# An antibody Fv against a Paracoccaceae phosphatase

The target was a TIGR01244 family phosphatase from Paracoccaceae, or possibly one domain of it. Its site comprised an acidic loop, a glycine-rich loop and an arginine-bearing stretch leading into a helix, with strands at one edge. All structures and effects on binding were computed estimates, and none was tested experimentally.

Target sequence: MDCKKITPEISVAGQLRPQDVPQAHAMGFRSLICNRPDGEESNQPLFEDIERAAEISGMKAYDIPVSGGGVTEAHVKALAEIWDDLPKPVLLYCRSGARSATLVNAVLKAKRAG

Starting design: VH: EVKLEESGGGLVQPGGSMKLSCAASGFNLSFFSMDWVRQSPEKGLEWVAEIKPEAEGYAIHYAESVKGRFTVSRDDSKSSVYLQMNSLRAEDTGIYYCSGDEPDYWGQGTLVTVSA VL: QVVLTQSPGIMSASPGEKVTITCSASSSVINMYWFQQKPGTSPKLWIYSFSFLMSGVPARFRGSGSGTSYSLTISRMEAEDAATYYCQQNDPTNVTFGGGTKLEIK

Predicted starting complex, target first:
């Protein structure tokens, strides 16, 4: 599984499949965040199936859907509000990882400023 | 299989009008912010306009250089984005791309030439 | 609005040379992208989130920088790397590109 590490506790990736979730747990991740809305492409795994696989592996899964190219202040606030309680290390994913990376970068900048 | 295809470019006189189309396939356009980006030898890549998806209220933003002259729109049921260009100037000459996502979806572009 | 200034505008490099292209931002950014464009083609996203390579991008490419100073580095120039490179930032409401750097092979 190809992950990009932003910090020791925060990584991003492209689309996960349910069969990738046990590997994410074995790599040390304790929560997953899906930033990809269901229905962007045919054959896209549903968040519900990722969430079920996460439950079986003993992880928490959350969705904060972000439209392609559309990270907003509302998304940043939503992630920031759960940040301190989020089990870490955390893996965020979207189609390519880029939306997830933008969202994390914005939250980290906001936390440093405040 | 993702494909963006621009069309509608051509030669137009200063002060004229032209409408560009961008047809999307291989993904559900309704989930994406879509942009128009133009390119000329003098200025390189220049962002023109953005239209947000329904989830973001279809919000629209323009570069200052085109405000009041250009109108971006979308029709998600036809998987299409449009750019209506009015009061065209010589400096609007360039290749016009539609682009999406982060942004790694790009069309091949359509040439707009504004010349007397 | 964030202004991105790329340097140099044009440069040449021999095969095997290290290449550094810079992108200076007028204020701090939350994200930095790099695009590669070859003549007659549309831009290709090359690097996202300052330093992450897109799938299929050779490992000899590196993105780096912080604050207002960013760079794209090629550790060892290959002939296929000759292209124009653009930096881009976007914040929630605003997209700007650098002016581009044309990289030629000697």
């Amino acid at each position: 599984m190809d992950c990009k590490k932003i910090t020791p506790e925060i990584s991003v990736a492209g689309q996960l499949r349910p069969q990738d979730v046990p590997q994410a747990h074995a790599m040390g991740f304790r929560s997953l965040i899906c930033n990809r809305p269901d229905g962007e492409e045919s054959n896209q795994p549903l968040f519900e199936d990722i969430e079920r696989a996460a439950e079986i592996s003993g992880m928490k899964a959350y969705d904060i859907p972000v439209s392609g190219g559309g990270v907003t202040e509302a998304h940043v606030k939503a992630l920031a509000e759960i940040w301190d309680d989020l089990p870490k290390p955390v893996l965020l994913y979207c189609r390519s990882g880029a939306r997830s990376a933008t969202l994390v970068n914005a939250v980290l900048k906001a936390k440093r400023a405040g | 299989e993702v494909k963006l295809e621009e069309s509608g470019g051509g030669l137009v006189q200063p002060g004229g009008s032209m409408k560009l189309s961008c047809a999307a396939s291989g993904f559900n356009l309704s989930f994406f912010s879509m942009d128009w980006v133009r390119q000329s030898p003098e200025k390189g890549l220049e962002w023109v306009a953005e239209i947000k998806p329904e989830a973001e209220g279809y919000a629209i933003h323009y570069a200052e250089s085109v405000k009041g002259r250009f109108t971006v729109s979308r029709d998600d049921s036809k998987s299409s984005v449009y750019l209506q260009m009015n009061s065209l100037r010589a400096e609007d000459t360039g290749i016009y791309y539609c682009s999406g996502d982060e942004p790694d979806y790009w069309g091949q572009g359509t040439l707009v030439t504004v010349s007397a | 609005q964030v202004v991105l200034t790329q340097s140099p505008g044009i440069m040449s490099a021999s095969p095997g040379e290290k290449v550094t292209i810079t992108c200076s931002a007028s204020s701090s950014v939350i994200n930095m992208y790099w695009f590669q464009q070859k003549p007659g083609t549309s831009p290709k996203l090359w690097i996202y989130s300052f330093s992450f390579l897109m799938s299929g991008v050779p490992a000899r490419f590196r993105g780096s920088g912080s604050g207002t100073s960013y760079s794209l580095t090629i550790s060892r120039m290959e002939a296929e790397d000759a292209a124009t490179y653009y930096c881009q930032q976007n914040d929630p409401t605003n997209v700007t590109f650098g002016g581009g750097t044309k990289l030629e092979i000697k």

Numbering runs sequentially along each chain rather than by an antibody scheme. H: and L: mark the binder's heavy and light chains, and unprefixed residues belong to the target. Each trial mutated the working design, the best found up to then.

## CDR-H1, CDR-H2 and the light-chain edge

Trial 1 combined H:p.Ser33Gly + H:p.Glu54Lys + H:p.Glu56Gln + L:p.Phe52Asn. In CDR-H1, H:Ser33 had shared a backbone hydrogen bond with Gly68 and touched Gly69. In CDR-H2, H:Glu54 had no lasting contact and H:Glu56 grazed the target. L:Phe52, in CDR-L2, lay against Lys4 and Ile6. The complex was predicted to be looser than with the starting design. H:Gly33 kept the backbone bond, H:Lys54 stayed free and H:Gln56 met Thr72. L:Asn52 reached only Lys4, so lost hydrophobic cover may have contributed.

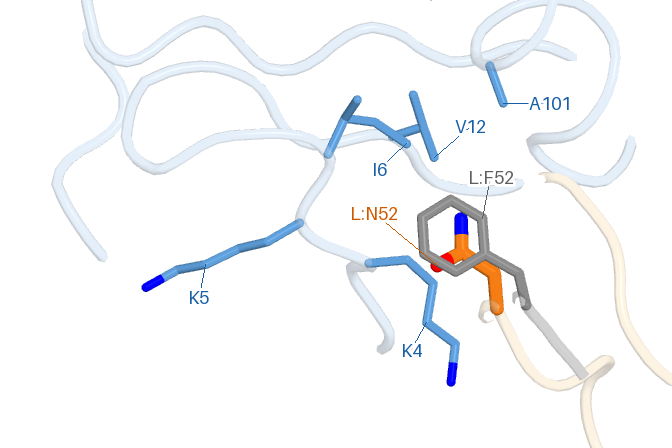
L:p.Phe52Asn near Lys4 and Ile6, with the old side chain gray, the new one orange and target residues blue. In every panel, a dashed line is a polar contact in that particular model; some don't hold up in repeat predictions, and the text doesn't count them.

Trial 2 made H:p.Ala55Glu + L:p.Ile30Leu. H:Ala55 had only brushed Ser67, while L:Ile30, in CDR-L1, had touched Lys109 and bonded to Asn105 through its backbone. Predicted binding went up, and the pair entered the working design. H:Glu55 hydrogen-bonded to Ser67, and L:Leu30 settled against Asn105 and Ala106. A longer polar reach and a better fit to the helix were both plausible reasons.

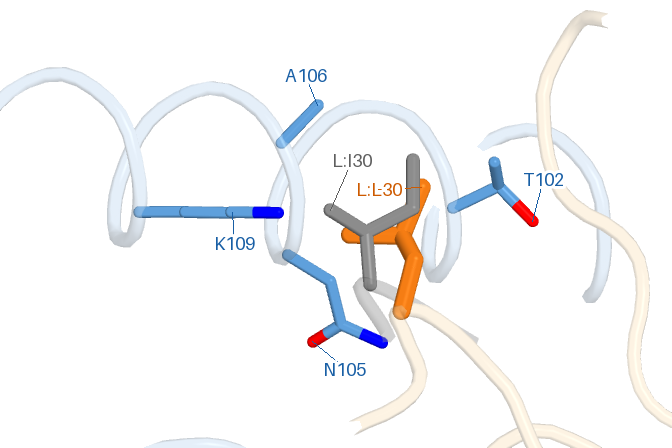
L:p.Ile30Leu beside Asn105, Ala106 and Lys109.

Trial 3 tested H:p.Asn28Gly + H:p.Asp101Ser + H:p.Asp104Val + L:p.Asn31Ser. H:Asn28 had lain against Glu40, backbone bonded to backbone. In CDR-H3, H:Asp101 had formed salt bridges with Arg95 and Arg99, and H:Asp104 with Arg95. L:Asn31 had hydrogen-bonded to Thr102 and Asn105. The modeling indicated a far worse binder and could not place it reliably. Removing both acids facing the arginines was a likely cause, though not an isolated one.

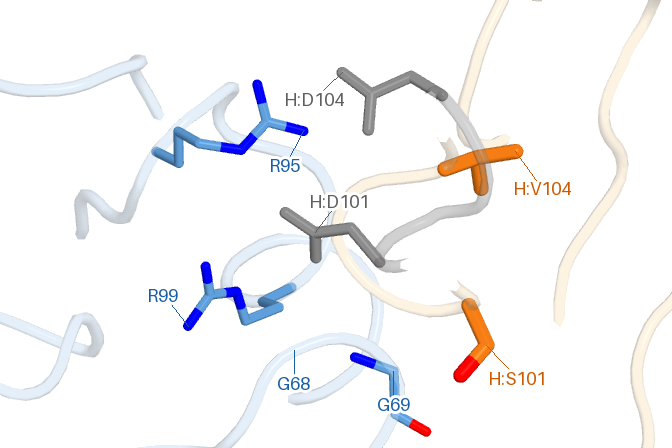
H:p.Asp101Ser + H:p.Asp104Val near Arg95 and Arg99, laid onto the earlier design's pose.

Trial 4 brought H:p.Phe32Tyr + H:p.Ser33Gly + H:p.Glu56Gln + L:p.Phe52Leu. H:Phe32 had rested on Glu40 and Gly68, H:Ser33 on the Gly68–Gly69 stretch, H:Glu56 on Thr72, and L:Phe52 on Lys4, Lys5, Ile6 and Val12. The variant was predicted to bind tighter and became the working design. The H:Tyr32 hydroxyl bonded to Glu40, H:Gln56 bonded to the Gly70 backbone, and H:Gly33 kept its Gly68 bond. L:Leu52 touched only Lys4, as asparagine had, which weakened lost cover as an explanation for trial 1. The added hydrogen bonds may have supplied the gain.

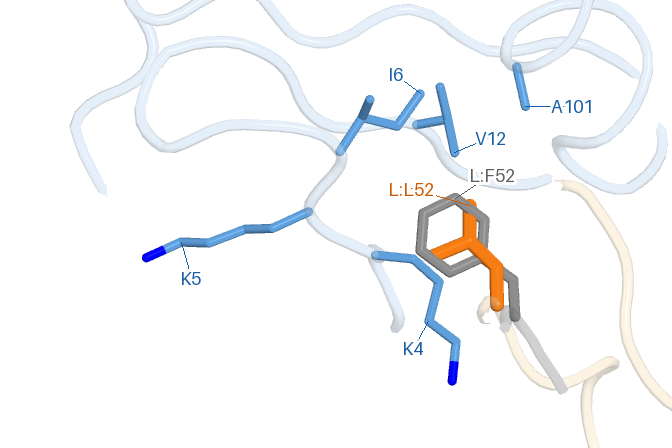
L:p.Phe52Leu near Lys4, Lys5, Ile6 and Val12.

Trial 5 introduced H:p.Gly26Asp + H:p.Asn28Lys + H:p.Phe31Arg + H:p.Asp104Phe. H:Gly26 had skimmed Glu41, H:Asn28 had held Glu40, H:Phe31 had covered Pro37, Gly39 and Glu40, and H:Asp104 had paired with Arg95. This variant was a far worse predicted binder than the working design. H:Arg31 reached the Asp38 backbone, but H:Lys28 lost the Glu40 bond and H:Asp26 sat near the like-charged Glu41. H:Phe104 traded its salt bridge for contact with Ala98. Repulsion and lost polar contacts probably added up.

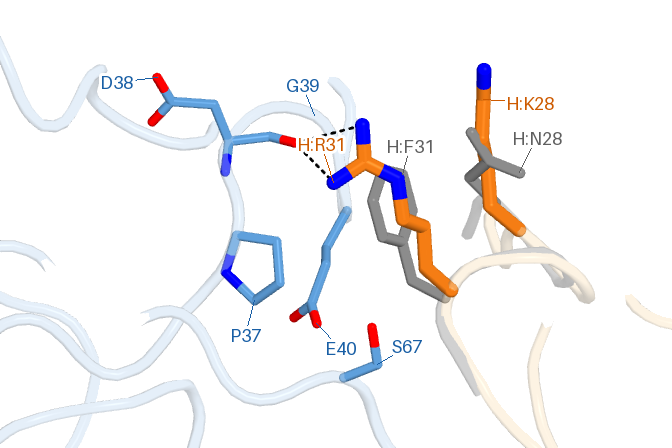
H:p.Phe31Arg + H:p.Asn28Lys beside Pro37, Asp38, Gly39 and Glu40.

## CDR-H3 and the neighboring loops

Trial 6 paired H:p.Glu102Gly + H:p.Asp104Glu. H:Glu102 had touched Ala98 and formed a salt bridge and hydrogen bond with Arg99, while H:Asp104 had bridged to Arg95. The variant was expected to keep about the same affinity and was not adopted. H:Gly102 gave up those contacts, whereas the longer H:Glu104 kept Arg95 and also bonded to Ser96. The effects may have cancelled, or both may have been small.

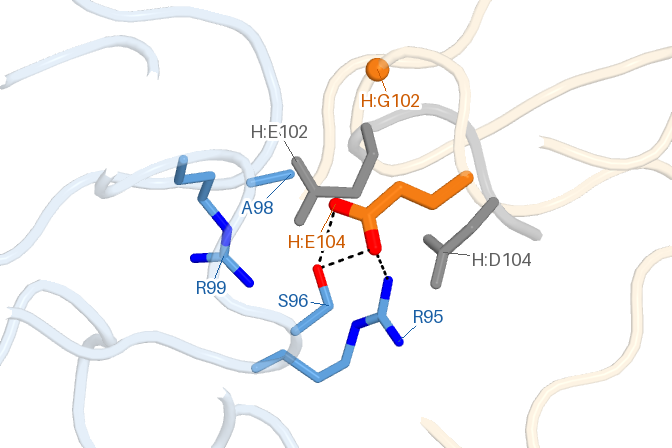
H:p.Glu102Gly + H:p.Asp104Glu near Arg95, Ser96, Ala98 and Arg99.

Trial 7 made H:p.Asp104Glu + L:p.Asn31Leu, replacing a partner of Arg95 and the amide bonded to Thr102 and Asn105. The modeled complex was looser than with the working design. H:Glu104 again engaged Arg95 and Ser96. L:Leu31 merely leaned on Thr102, and L:Leu30 lost Asn105 and Ala106. Since leucine's side chain cannot hydrogen-bond, the light-chain mutation was the likelier cost.

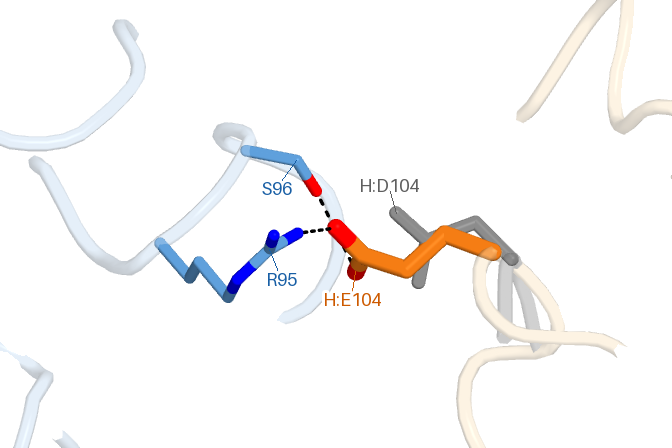
H:p.Asp104Glu beside Arg95 and Ser96.

Trial 8 tested H:p.Pro53Arg + H:p.Glu102Gly. H:Pro53 had sat against Ser67, and H:Glu102 against Ala98 and Arg99. Predicted binding dropped sharply. H:Arg53 still touched Ser67, but H:Gly33 lost its Gly68 bond, H:Glu55 lost its bond to the Ser67 backbone, and H:Gly102 made no stable contact. Glycine had been tolerated in trial 6, albeit alongside H:Glu104, so the bulky arginine may have unsettled the fit to the glycine-rich loop.

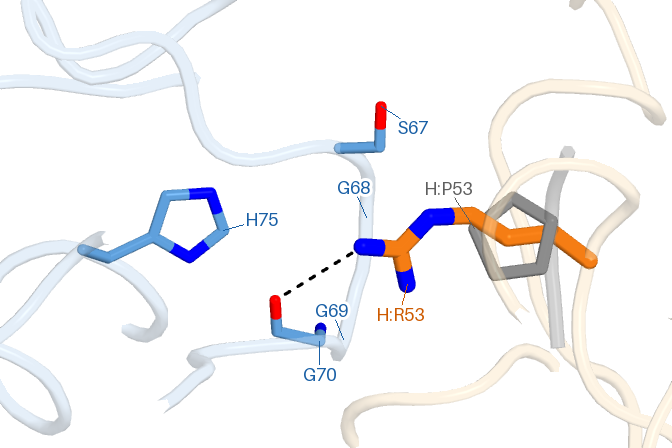
H:p.Pro53Arg near Ser67, Gly68 and Gly69.

Trial 9 combined H:p.Pro103Leu + H:p.Asp104Glu. H:Pro103 had no consistent target contact, and H:Asp104 had bridged to Arg95. The prediction was a better binder, and both mutations were carried forward. H:Glu104 added Ser96, while H:Leu103 remained out of contact. H:Glu102 shifted from Ala98 toward Gly69, which H:Pro53 and H:Gln56 also engaged. Replacing the rigid proline may have let CDR-H3 reseat, but neither mutation was tested alone.

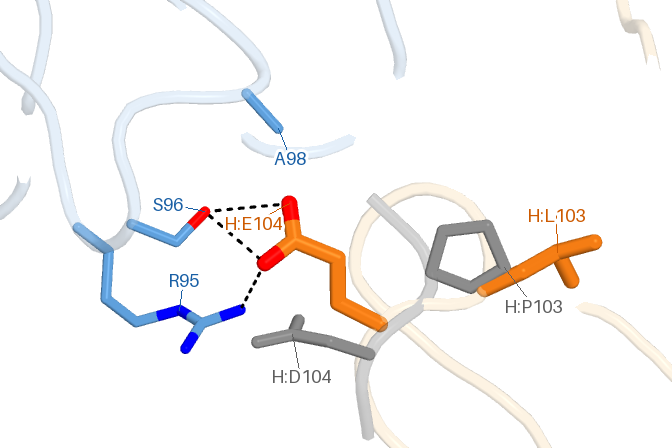
H:p.Asp104Glu + H:p.Pro103Leu near Arg95, Ser96 and Ala98.

Trial 10 introduced H:p.Glu55Ser + L:p.Asn31Asp. H:Glu55 had hydrogen-bonded to His75 and to both the side chain and backbone of Ser67, and L:Asn31 to Thr102 and Asn105. Against the working design, the variant was predicted to bind more weakly. H:Ser55 kept only the Ser67 side-chain bond and L:Asp31 only Thr102, while L:Leu30 again lost Asn105 and Ala106. Aspartate lacks asparagine's side-chain donor, which could explain the missing Asn105 bond.

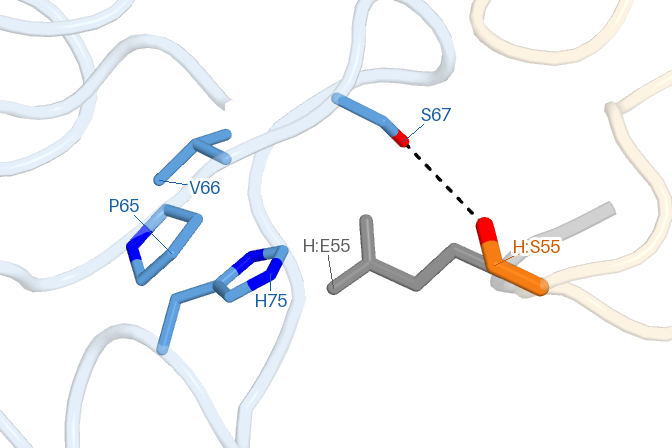
H:p.Glu55Ser near Ser67 and His75.

Trial 11 made H:p.Asp101Trp + H:p.Tyr105Phe. H:Asp101 had bridged Arg95 and Arg99, and H:Tyr105 had lain on Arg95 and hydrogen-bonded to it and Glu41. This was a worse predicted binder. H:Trp101 spread across Gly68, Gly69, Gly70 and Arg99, and H:Phe105 stayed on Arg95 without hydrogen bonds. The extra packing apparently did not repay the lost charge and hydroxyl.

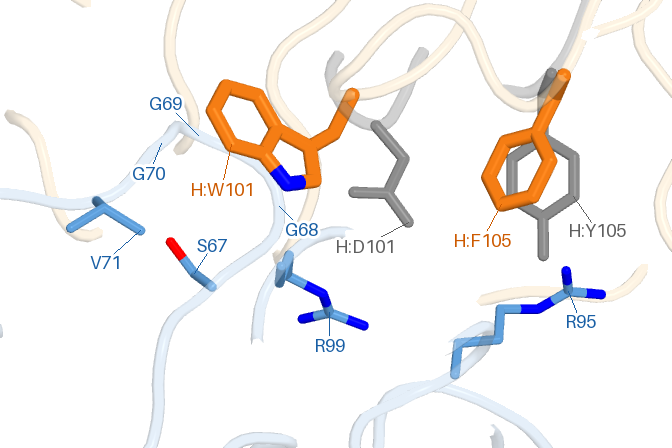
H:p.Asp101Trp + H:p.Tyr105Phe near Gly68, Gly69, Gly70, Arg95 and Arg99.

## The acidic loop, the helix and the strand edge

Trial 12 paired H:p.Asn28Gln + H:p.Phe31Leu. H:Asn28 had held Glu40, while H:Phe31 had covered Pro37, Gly39 and Glu40 and shared a backbone bond with Gly68. Affinity was expected to stay about level, and the working design stood. Both backbone bonds survived, and H:Leu31 lost only Gly39. Main-chain bonding probably explained why similar side chains sufficed here.

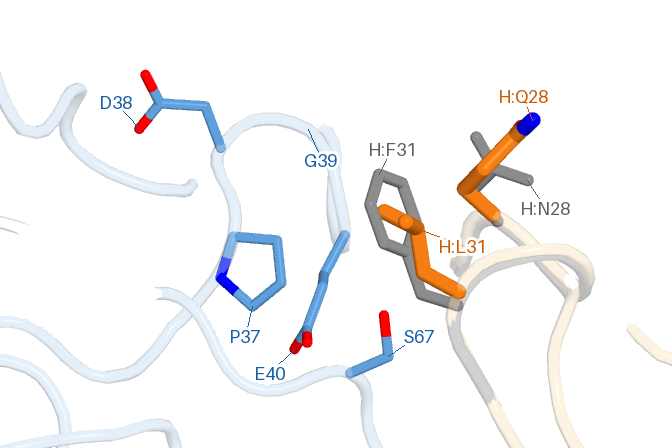
H:p.Phe31Leu + H:p.Asn28Gln beside Pro37, Gly39 and Glu40.

Trial 13 tested H:p.Pro53Arg + H:p.Tyr105His + L:p.Ser49Tyr + L:p.Leu52Asp. H:Pro53 had touched Ser67 and Gly69, H:Tyr105 had bonded to Glu41 and Arg95, L:Ser49 had bonded to Asn105, and L:Leu52 had met Lys4. The complex was predicted to be far looser, and no dependable binding geometry emerged. Crowding by H:Arg53, already suspected in trial 8, or by the large L:Tyr49 was possible.

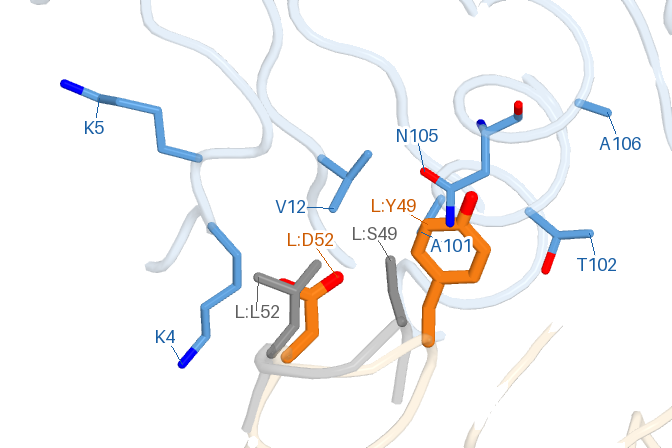
L:p.Ser49Tyr + L:p.Leu52Asp near Lys4 and Asn105, laid onto the earlier design's pose.

Trial 14 brought H:p.Asp101Phe + H:p.Glu104Gly + L:p.Phe50Val + L:p.Leu52Ala. H:Asp101 had paired with Arg95 and Arg99, and H:Glu104 with Arg95 and Ser96. L:Phe50 had grazed Asn105, and L:Leu52 had touched Lys4. Predicted binding fell steeply, leaving the Fv's placement uncertain. As in trial 3, both acids were gone, strengthening the inference that they anchored the complex.

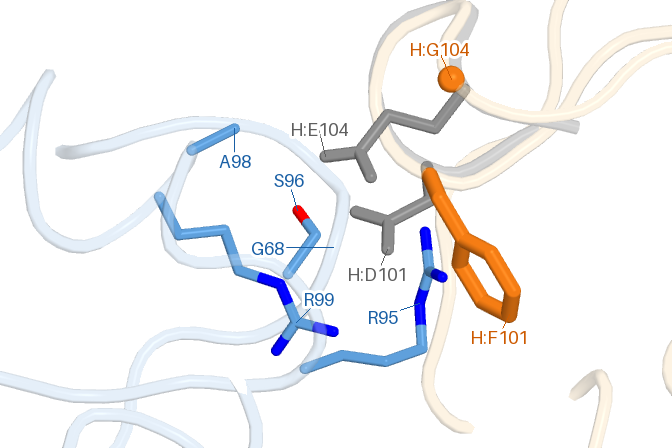
H:p.Asp101Phe + H:p.Glu104Gly near Arg95, Ser96 and Arg99, laid onto the earlier design's pose.

Trial 15 made H:p.Glu55Asp + L:p.Ser55Thr. H:Glu55 had spanned Ser67 and His75, and L:Ser55 had scarcely reached Asp2. The modeling suggested a neutral change, which was not kept. The shorter H:Asp55 bonded only to Ser67, while L:Thr55 gained a bond to Asp2. Either that compensated or His75 mattered little, which would point to L:Asp31 as the main cost in trial 10.

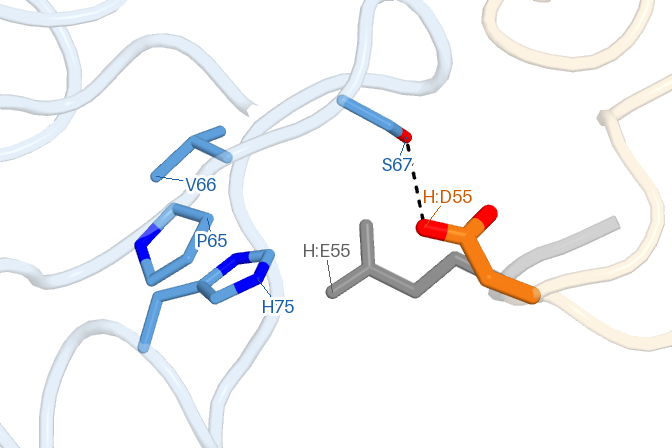
H:p.Glu55Asp near Ser67 and His75.

Trial 16 combined L:p.Tyr48Thr + L:p.Leu53Ile. The framework residue L:Tyr48 had covered Gly97, Ala98 and Ala101, and the L:Leu53 backbone had bonded to Lys4. The variant was predicted to bind more weakly. L:Ile53 kept that bond, but L:Thr48 reached only Ala98, and L:Leu30 came off the helix. Threonine was probably too small to replace a ring lying over such small residues.

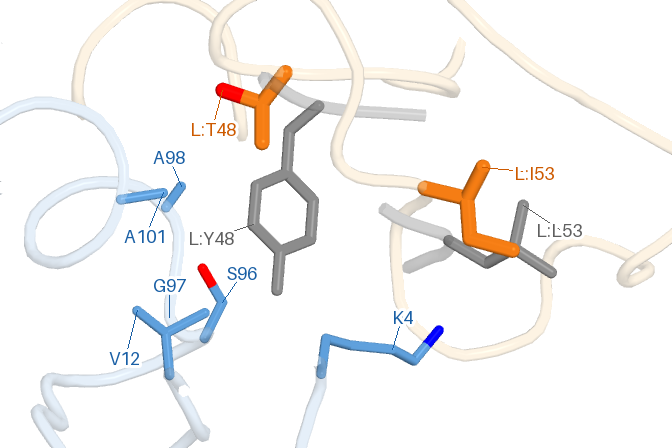
L:p.Tyr48Thr + L:p.Leu53Ile near Lys4, Gly97, Ala98 and Ala101.

Trial 17 introduced H:p.Phe31Ile + H:p.Tyr32His + L:p.Tyr33Gly + L:p.Leu53Gly. H:Phe31 had covered Pro37, Gly39 and Glu40, H:Tyr32 had bonded to Glu40, L:Tyr33 had brushed Thr102, and L:Leu53 had bonded to Lys4. The result was a worse predicted binder. H:Ile31 lost Pro37 and Gly39, H:His32 lost the Glu40 bond, and H:Asp101 sat close to the like-charged Glu40. L:Gly33 lost contact, while L:Gly53 kept its backbone bond. A poorer fit to the acidic loop was one plausible cause.

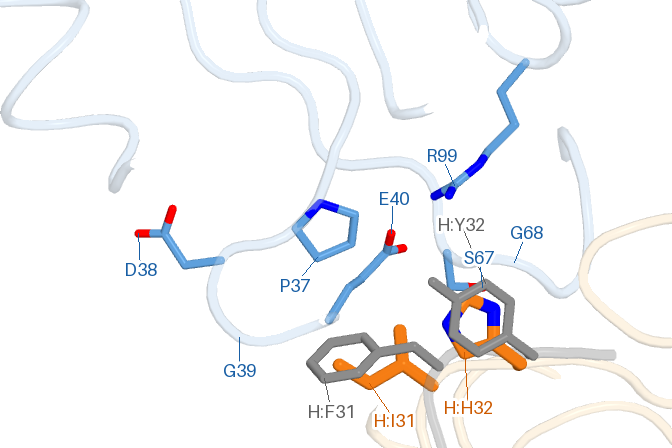
H:p.Phe31Ile + H:p.Tyr32His beside Pro37, Gly39, Glu40 and Gly68.

Trial 18 tested H:p.Tyr32Leu + H:p.Glu102Gly + L:p.Asn31Leu + L:p.Leu52Asn. H:Tyr32 had bonded to Glu40, H:Glu102 had rested on Gly69 and Gly70, L:Asn31 had bonded to Thr102 and Asn105, and L:Leu52 had touched Lys4. The variant was expected to lose much affinity. H:Leu32 and H:Gly102 made only glancing contact, L:Leu31 packed without hydrogen bonds, and L:Asn52 stayed on Lys4. Weakening both sides of the interface probably compounded the loss.

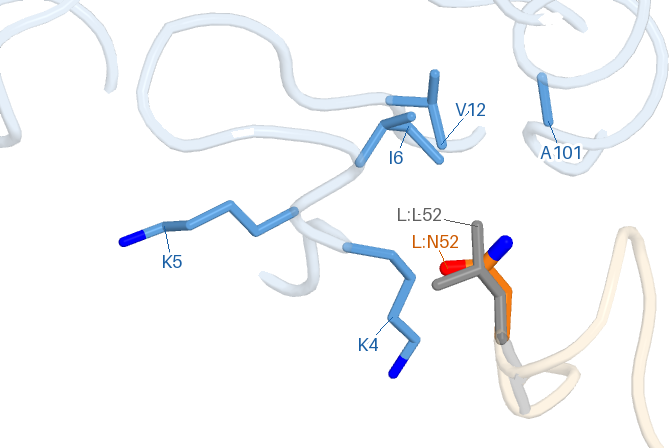
L:p.Leu52Asn near Lys4, Ile6 and Val12.

## The assembled interface

The best design came from trial 9 and carried H:p.Phe32Tyr + H:p.Ser33Gly + H:p.Ala55Glu + H:p.Glu56Gln + H:p.Pro103Leu + H:p.Asp104Glu + L:p.Ile30Leu + L:p.Phe52Leu. It was predicted to bind far better than the start, with a confidently modeled interface.

Final design: VH: EVKLEESGGGLVQPGGSMKLSCAASGFNLSFYGMDWVRQSPEKGLEWVAEIKPEEQGYAIHYAESVKGRFTVSRDDSKSSVYLQMNSLRAEDTGIYYCSGDELEYWGQGTLVTVSA VL: QVVLTQSPGIMSASPGEKVTITCSASSSVLNMYWFQQKPGTSPKLWIYSFSLLMSGVPARFRGSGSGTSYSLTISRMEAEDAATYYCQQNDPTNVTFGGGTKLEIK

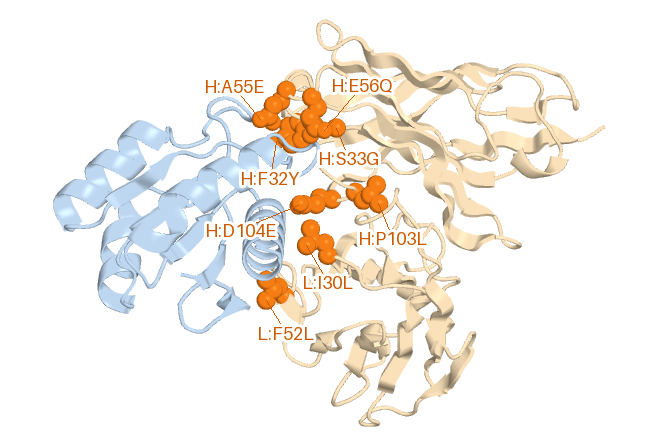
The whole final complex, with the target pale blue, the binder pale orange and side chains that differ from the start as orange spheres.

The predictions favored acids at H:101 and H:104 facing Arg95 and Arg99, with H:Tyr105 bonding to Arg95 and Glu41. On the acidic loop they favored H:Tyr32 for Glu40, phenylalanine or leucine at H:31 over Pro37, and an amide at H:28 with its backbone bond intact. The glycine-rich loop suited compact H:Gly33 and H:Pro53, an acid at H:55 for Ser67, and H:Gln56 for its exposed backbone. The helix suited hydrophobic L:Leu30, aromatic L:Tyr48 and the hydrogen-bonding L:Asn31 and L:Ser49.

The predictions argued against removing the acids at H:101 and H:104, placing arginine at H:53, adding an acid beside Glu41, shrinking L:Tyr48, or replacing L:Asn31 or H:Tyr32. Because every trial bundled mutations, these preferences remained inferences, firmest where separate trials agreed.